An arginine set in a largely acidic helix is the most distinctive residue of this site on an archaeal MOSC domain-containing protein. The binder is an antibody Fv. None of these designs has been made or assayed, so all structures and binding effects are predictions.

Target: MKDMQGSIVGLFASPTGGVPKRFVEHLQVTFNGCIGDRQNDRKHHGGPSRAVCLLTSDVLEELRAEGHPIEGGTTGENMLIAGIPRTLLDVGAVIKTKDVTLRITSDAPPCKTIKASFVDGRFKSLSHKREAQTTRWYAEVLKEGTLHTNEAIHIEPIN

Starting design and first lead: VH: QVQLQQPGAELVKPGTSMKLSCKASGYFFLLYAMHWVKQRPGQGLEWIGMIILTSDKTKYNENFKSKATLTVDKSSSTAYMQFSSLTSEDSAVYYCVRFASIVRGGPYHFDYWGQGTTLTVSS VL: DIVLTQSPASLAVSLGQRATISCRASESLEVFGRNSLHWYQQKPGQPPKLLIFRASNRQSGIPVRFSGSGSRTDFTLTINPVEADDVATYYCHQDFRYPSTFGSGTKLEIK

The two are predicted to dock like this:
Amino acid sequence: MKDMQGSIVGLFASPTGGVPKRFVEHLQVTFNGCIGDRQNDRKHHGGPSRAVCLLTSDVLEELRAEGHPIEGGTTGENMLIAGIPRTLLDVGAVIKTKDVTLRITSDAPPCKTIKASFVDGRFKSLSHKREAQTTRWYAEVLKEGTLHTNEAIHIEPIN
Amino acid sequence: QVQLQQPGAELVKPGTSMKLSCKASGYFFLLYAMHWVKQRPGQGLEWIGMIILTSDKTKYNENFKSKATLTVDKSSSTAYMQFSSLTSEDSAVYYCVRFASIVRGGPYHFDYWGQGTTLTVSS
Amino acid sequence: DIVLTQSPASLAVSLGQRATISCRASESLEVFGRNSLHWYQQKPGQPPKLLIFRASNRQSGIPVRFSGSGSRTDFTLTINPVEADDVATYYCHQDFRYPSTFGSGTKLEIK
Repeated sequence: MKDMQGSIVGLFASPTGGVPKRFVEHLQVTFNGCIGDRQNDRKHHGGPSRAVCLLTSDVLEELRAEGHPIEGGTTGENMLIAGIPRTLLDVGAVIKTKDVTLRITSDAPPCKTIKASFVDGRFKSLSHKREAQTTRWYAEVLKEGTLHTNEAIHIEPIN
Repeated sequence: QVQLQQPGAELVKPGTSMKLSCKASGYFFLLYAMHWVKQRPGQGLEWIGMIILTSDKTKYNENFKSKATLTVDKSSSTAYMQFSSLTSEDSAVYYCVRFASIVRGGPYHFDYWGQGTTLTVSS
Repeated sequence: DIVLTQSPASLAVSLGQRATISCRASESLEVFGRNSLHWYQQKPGQPPKLLIFRASNRQSGIPVRFSGSGSRTDFTLTINPVEADDVATYYCHQDFRYPSTFGSGTKLEIK
């Protein structure tokens, strides 16, 4: 299988919840979420199917180019990745590092909590509905471990 | 070692077009955006625009929208700036610059600069 | 466009003394406690070199005698003590909003 390789360019967690999430050099990931990140009600927010929130850096930079005062951690993501085409990220895609395996379960629709990161509060600019693949993703954890900033990642595309 | 390699000098006639190159090495090219900056002698620095390397999307300074076109060849890790219809006011040093700061607490913005191409537009 | 006003335009300082360079932005560069203001050093015939990013963070390899401070609209680069190698032009730069803009520069000389 051809490896589709990228890199982790940022990791973020917020022990109190909300945004911006704080940059961390390492992020311990369990089946139920990220250690040091506020856990949500499993029925409505978070839980094993939404254990890690991901964003690609090109989406972040496009939103900055539209004038939004956005940067890593300000959209509530745990994991910011770069170096891969965003079209390889969709439901079912598998993301591997040395110690961790994730599988994308859904897009992460924007909500009011990230409003301050957008010009005039237009947080729906980060939406799969507005523009395909201009979205965050939720992932479940298939293999627990620790993520590291600057670590290589490999994407297994959906067949 | 991060390097952004640019030709040292280019001499061209007014009214022509040309393409300046910036070849990147020593890092994962697609992790970053590429920016271009103009500096005329005795004048400051002026941002021209940027290109997001994974999507080819661009943003231009309004003053350069009709003058410059930014492109990239991903297979050769080379960024290009193409000029239309050069005049003597385009004579300057042109830098390509790596943009690295996309993260809260990230260490860089314009952290590595090419050596610059001195463009002279003369009849 | 965000205008950056640097002062002074030129500065002559004795070796071993302190140099202070000011940059004022026409609007706040702060979001979530972070300021998108950066400082560069440029010697003749060379490209600019990053010294300080996000107002106060020293780039790797930059001597501790360079420091940055300030927030929102008022920013300062301090060189203390000044050494002969510091003869250069210094620029502030914002990337808070496009177009990205630079100050007009401050030329530092040894007295």

The prefixes H: and L: mark the binder's heavy and light chains, and target residues have no prefix. Numbering is sequential along each chain.

## Mutant 1

Tyrosine goes in place of H:Phe99, which lies in CDR-H3 against Glu61. With this replacement, the complex is predicted to hold about as before, and the lead is unchanged. The ring keeps its contact and the hydroxyl hydrogen-bonds to Arg64, while H:Ser101 bonds to Glu61. These bonds may only repay the cost of displacing water.

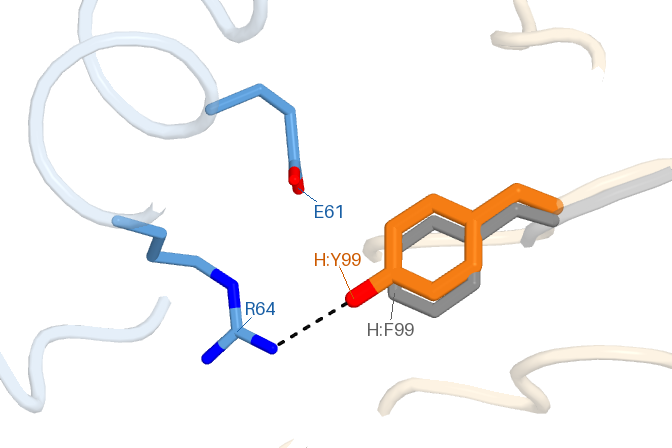
Tyrosine (orange) in place of H:Phe99 (gray), with target Glu61 and Arg64 (blue). Only one of the repeated predictions is pictured each time, with dashes for its possible hydrogen bonds; the description keeps to bonds found in a majority of the models.

## Mutant 2

Isoleucine replaces H:Leu30, which contacts Gly83, and aspartate replaces H:Ser55, which hydrogen-bonds to Glu62. Threonine replaces H:Val103, which grazes Val9 and Phe23, and tyrosine replaces L:Arg34, which is salt-bridged to Glu71. If edited this way, the current lead is expected to bind far less strongly, so the set is dropped. No reliable pose emerges. Repulsion between aspartate and Glu62 is plausible, but no single cause is isolated.

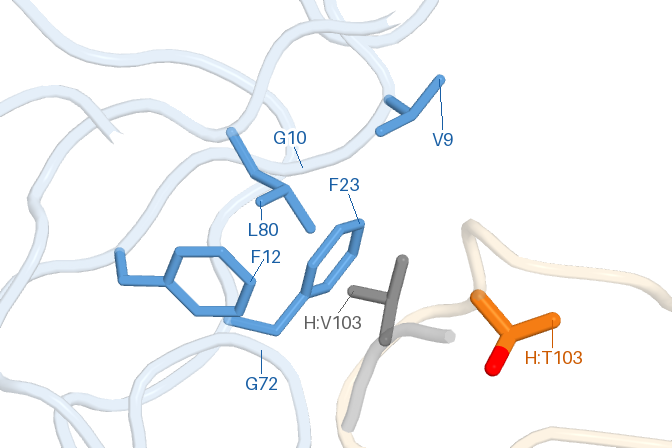
Threonine in place of H:Val103, laid onto the earlier pose, with Val9, Phe12 and Phe23.

## Mutant 3

Phenylalanine goes in place of L:Tyr98, a CDR-L3 residue resting on Arg64 and Ala65. The predicted result is much worse binding, and tyrosine stays. The binder can no longer be placed with confidence. Only a hydroxyl is removed, and the starting contacts do not explain so large a loss.

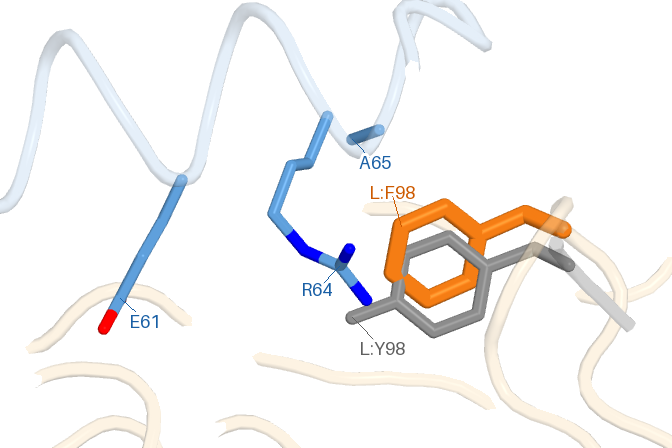
Phenylalanine in place of L:Tyr98, with Glu61, Arg64 and Ala65.

## Mutant 4

Phenylalanine goes in place of L:Val31, which touches Pro69 from CDR-L1. When it is introduced, predicted binding improves, and this mutant becomes the current lead. The ring keeps Pro69 and also reaches Ile70, Thr74 and Ser117, probably covering loop surface that valine is too short to bury.

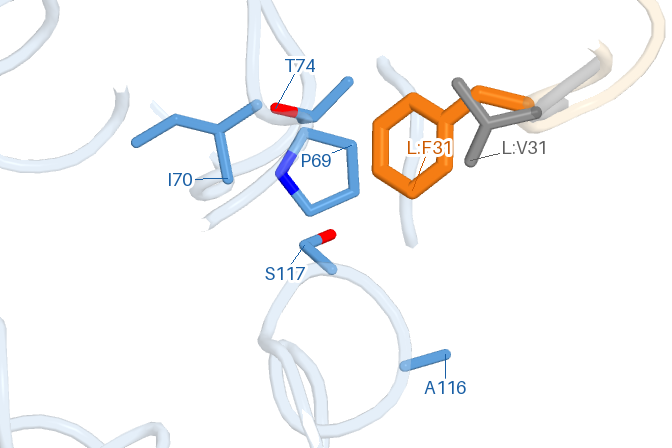
Phenylalanine in place of L:Val31, with Pro69, Ile70, Thr74 and Ser117.

## Mutant 5

Tyrosines replace H:Leu30, on Gly83, and H:Ser55, bonded to Glu62. Glutamate replaces H:Arg104, which skims Arg22 and Phe23, and lysine replaces L:Arg34, the partner of Glu71. Owing to these replacements, the modelled complex weakens greatly, and none is kept. The pose is too uncertain to assign contacts. Crowding at the small serine's position is one possible cause among several.

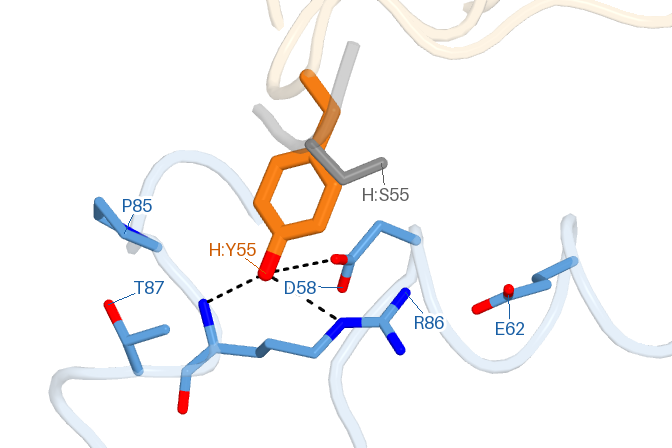
Tyrosine in place of H:Ser55, with Asp58, Glu62 and Arg86.

## Mutant 6

Isoleucine goes in place of L:Phe32, whose CDR-L1 ring sits among Pro20, Thr74, Ala116 and Ser117. So edited, the current lead is expected to bind far less strongly, and phenylalanine is retained. Isoleucine holds only Pro20, and L:Phe31 loses Ile70, although H:Arg104 settles against Phe23. A flat aromatic ring seems necessary to span these loops.

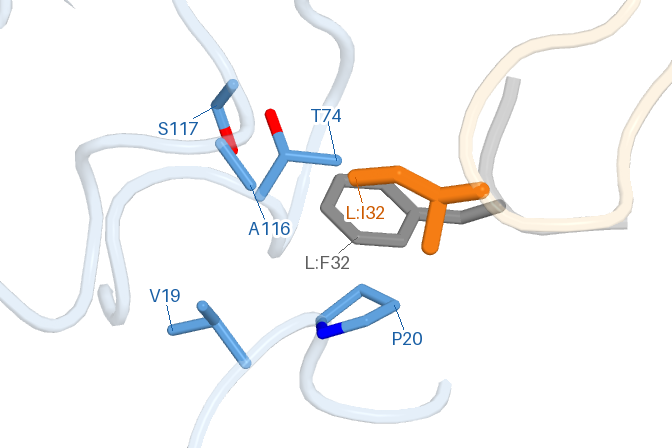
Isoleucine in place of L:Phe32, with Pro20, Thr74, Ala116 and Ser117.

## Mutant 7

Leucine replaces H:Phe28, now only brushing Gln5, and valine replaces H:Leu30, on Gly83. Serines replace H:Arg104, loosely beside Arg22 and Phe23, and L:Asp95, which holds Arg64 by a salt bridge and a backbone hydrogen bond. This mutant is predicted to bind about the same and is not adopted. H:Leu28 has no stable partner, H:Val30 keeps Gly83, and H:Ser104 grazes Phe23. L:Ser95 retains only the backbone bond, while H:Tyr108 gains a bond to the Gly72 backbone. The salt bridge appears dispensable, unless other changes offset its loss.

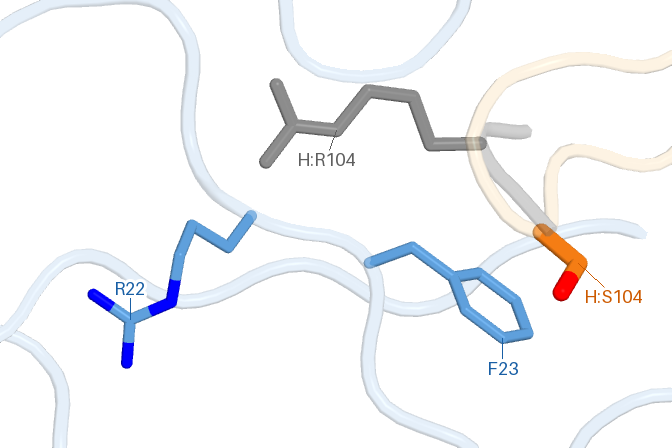
Serine in place of H:Arg104, with Arg22 and Phe23.

## Mutant 8

Tyrosine goes in place of H:Ile52, which fits CDR-H2 against Asp58, Glu61 and Glu62 of the helix. When it is introduced, computed binding is sharply weakened, and isoleucine stays. The binder shifts, with tyrosine on Glu61 and Ala65, while H:Thr54 leaves Gly83 and switches its hydrogen bond from Asp58 to Glu61. The ring is probably too bulky for the original fit.

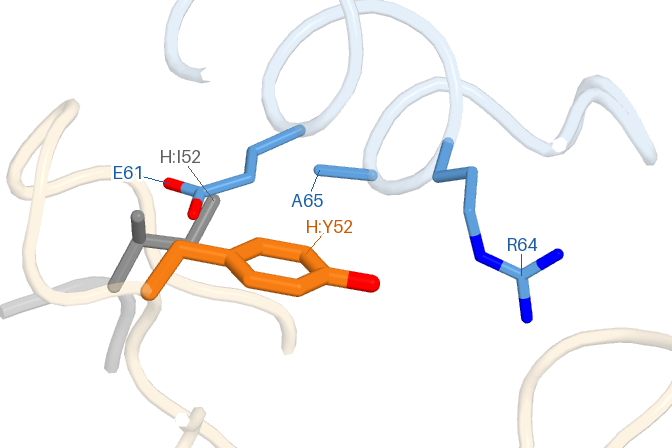
Tyrosine in place of H:Ile52, with Glu61, Arg64 and Ala65 and the old binder laid onto the new pose.

## Mutant 9

Tyrosine goes in place of H:Arg104, the CDR-H3 residue in marginal contact with Arg22 and Phe23. Owing to this replacement, the modelled complex strengthens greatly, and the mutant becomes the current lead. Tyrosine lies against Pro20, Arg22 and Thr74, and its backbone hydrogen-bonds to those of Phe23 and Gly72. H:Pro107 also gains Phe23, though H:Thr54 loses its bond to Asp58. The ring probably seats the loop closely enough for backbone pairing, while removing a positive charge near Arg22.

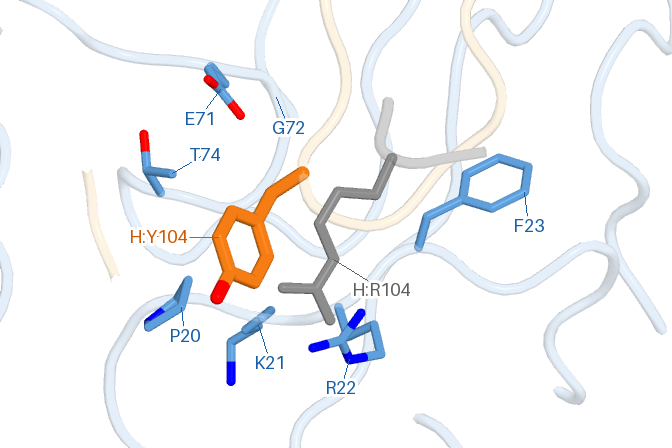
Tyrosine in place of H:Arg104, with Pro20, Arg22, Phe23, Gly72 and Thr74.

## Mutant 10

Alanine replaces H:Leu30, now just grazing Gly83, and serine replaces H:Ala33, which lacks a stable contact. Arginine returns in place of H:Tyr104, on Pro20, Arg22 and Thr74, and valine in place of L:Phe31, on the Pro69 loop and Ser117. With these replacements, the binder is expected to bind far less strongly, so the lead stands. H:Arg104 contacts Phe23 without the backbone bonds, and L:Val31 only skims Pro69 and Ala116. H:Ala30 and H:Ser33 make faint contacts. The reversions are the likely cause, since each undoes a separately predicted gain.

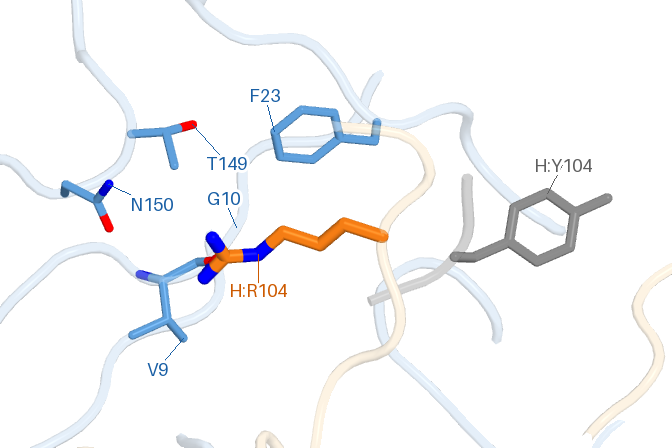
Arginine in place of H:Tyr104, with Val9, Gly10 and Phe23 and the old binder laid onto the new pose.

## Mutant 11

Glutamine replaces H:Phe28, against Gln5, and lysine replaces L:Ser36, at the edge of Glu71. Asparagines replace H:Leu30, near Gly83, and L:Phe96, on Pro69. The prediction is for similar binding, and the set is not kept. H:Gln28 and L:Asn96 retain little contact, and L:Arg97 loses its bond to Gly67. H:Asn30 bonds to the Gly83 backbone, while L:Lys36 bonds to the Pro69 backbone and pairs with Glu71, though close to the like-charged Arg64. Polar gains may balance the lost packing.

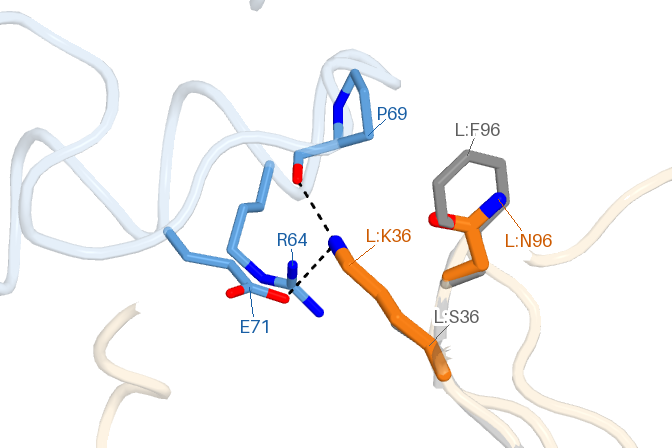
Lysine in place of L:Ser36 and asparagine in place of L:Phe96, with Arg64, Pro69 and Glu71.

## Mutant 12

Tyrosine goes in place of L:Phe32, still among Pro20, Thr74, Ala116 and Ser117. When it is introduced, predicted binding is essentially unchanged, as is the lead. Tyrosine gives up Ala116 but hydrogen-bonds to the backbone and side chain of Ser117. The ring apparently matters more than the hydroxyl.

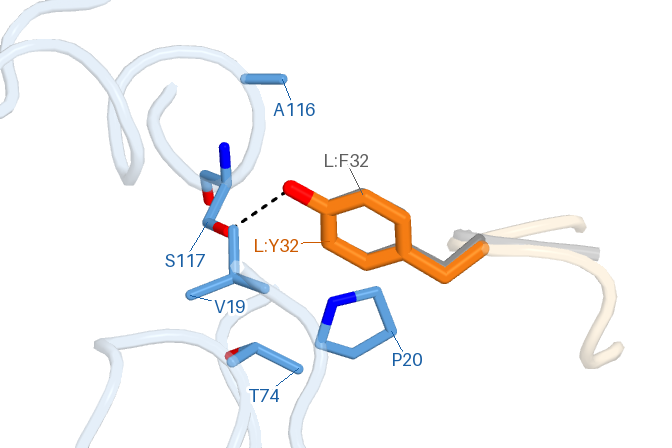
Tyrosine in place of L:Phe32, with Pro20, Thr74, Ala116 and Ser117.

## Mutant 13

Threonine replaces H:Ile102, which contacts Glu71 and pairs with the Gly72 backbone, and tyrosine replaces H:Gly105, bordering Arg22 and Phe23. Lysine replaces L:Phe32, between the Pro20 loop and Ser117, and threonine replaces L:Arg97, bonded to the Gly67 backbone. If so edited, the current lead is expected to bind far less strongly, and the set is rejected. The pose moves, both threonines lose their predecessors' bonds, and H:Tyr105 meets Phe23. L:Lys32 keeps only Pro20, as isoleucine does, so losing that ring probably contributes.

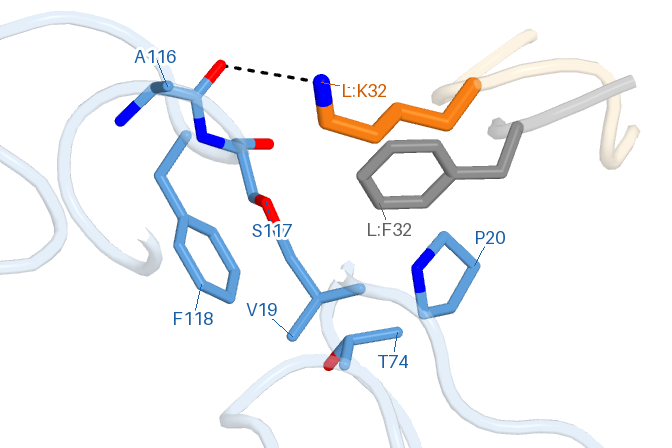
Lysine in place of L:Phe32, with Pro20, Thr74, Ala116 and Ser117.

## Mutant 14

Lysine goes in place of L:Arg97, which hydrogen-bonds from CDR-L3 to the Gly67 backbone. This mutant is predicted to bind about as well, and arginine stays. Lysine finds no lasting partner, suggesting that the bond contributes little.

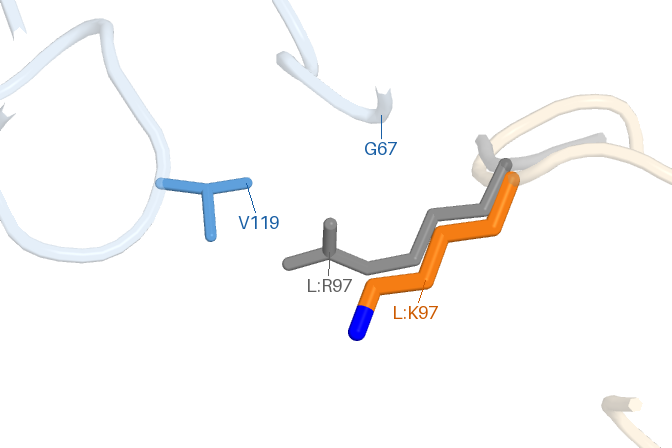
Lysine in place of L:Arg97, with Gly67 and Val119.

## Mutant 15

Valine replaces H:Leu31, on Ser7 and Ala82, and proline replaces H:Ser101, bonded to Glu61. Lysine replaces H:Ile102, at Glu71 and Gly72, and tyrosine replaces L:Phe32, among Pro20, Thr74, Ala116 and Ser117. When these are introduced, predicted binding improves, and all pass into the current lead. H:Val31 keeps Ala82, H:Pro101 rests on Val9 and Ser57, and L:Tyr32 bonds to Ser117. H:Lys102 retains the Gly72 backbone bond and forms a salt bridge with Glu71, despite lying against Arg64. Since L:Tyr32 alone is neutral, the gain plausibly involves loop stiffening by proline or the new charge pair, but neither is isolated.

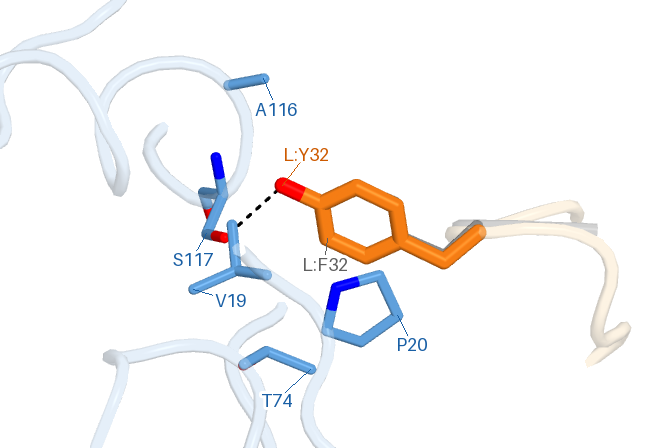
Tyrosine in place of L:Phe32 in the combined mutant, with Pro20, Thr74 and Ser117.

## Mutant 16

Alanine goes in place of H:Gly106, a CDR-H3 residue that lightly brushes Phe23. With this replacement, the modelled complex holds about as before, and glycine remains. Alanine and H:Tyr108 now contact Phe23, but H:Tyr104 loses its backbone bond there, and H:Phe99 and H:Pro101 lose helix contacts. Gains and losses seem to cancel.

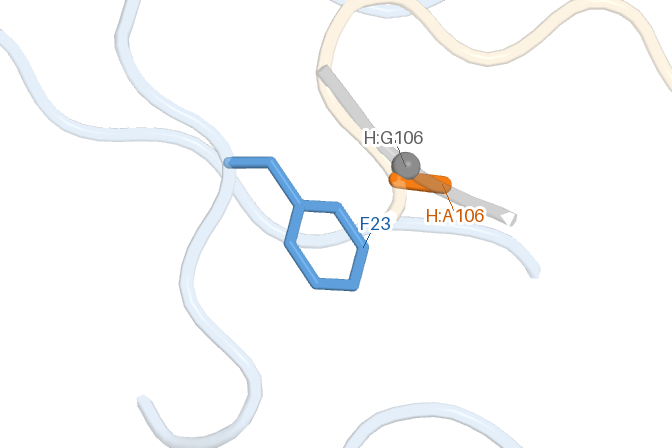
Alanine in place of H:Gly106, with Phe23.

## Final design

Mutant 15 is the best design overall and is predicted to bind far better than the start. It carries H:Val31, H:Pro101, H:Lys102, H:Tyr104, L:Phe31 and L:Tyr32.

Final sequence: VH: QVQLQQPGAELVKPGTSMKLSCKASGYFFLVYAMHWVKQRPGQGLEWIGMIILTSDKTKYNENFKSKATLTVDKSSSTAYMQFSSLTSEDSAVYYCVRFAPKVYGGPYHFDYWGQGTTLTVSS VL: DIVLTQSPASLAVSLGQRATISCRASESLEFYGRNSLHWYQQKPGQPPKLLIFRASNRQSGIPVRFSGSGSRTDFTLTINPVEADDVATYYCHQDFRYPSTFGSGTKLEIK

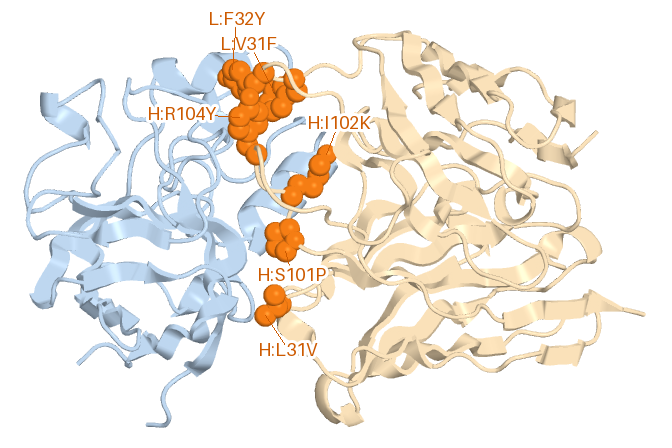
The final complex, with the target pale blue, the binder pale orange and the side chains that differ from the start as orange spheres.

The predictions chiefly favor aromatic rings on the target surface around Pro20, Pro69, Thr74 and Ser117. Tyrosine suits H:104, where it brings backbone pairing with Phe23 and Gly72, phenylalanine suits L:31, and either ring serves at L:32. Along the helix, the predictions favor compact isoleucine at H:52 and tyrosine at L:98, which hydrogen-bonds to Glu61 in the final model. Proline at H:101 and lysine at H:102 are supported only as part of a group.

The models argue against a nonaromatic residue at L:32, a bulky ring at H:52 and removal of the L:Tyr98 hydroxyl. Both sets altering H:Ser55 and L:Arg34 also fare badly, though the cause is unresolved. H:28, H:30 and L:97 appear tolerant, and extra side-chain hydrogen bonds alone bring little predicted benefit.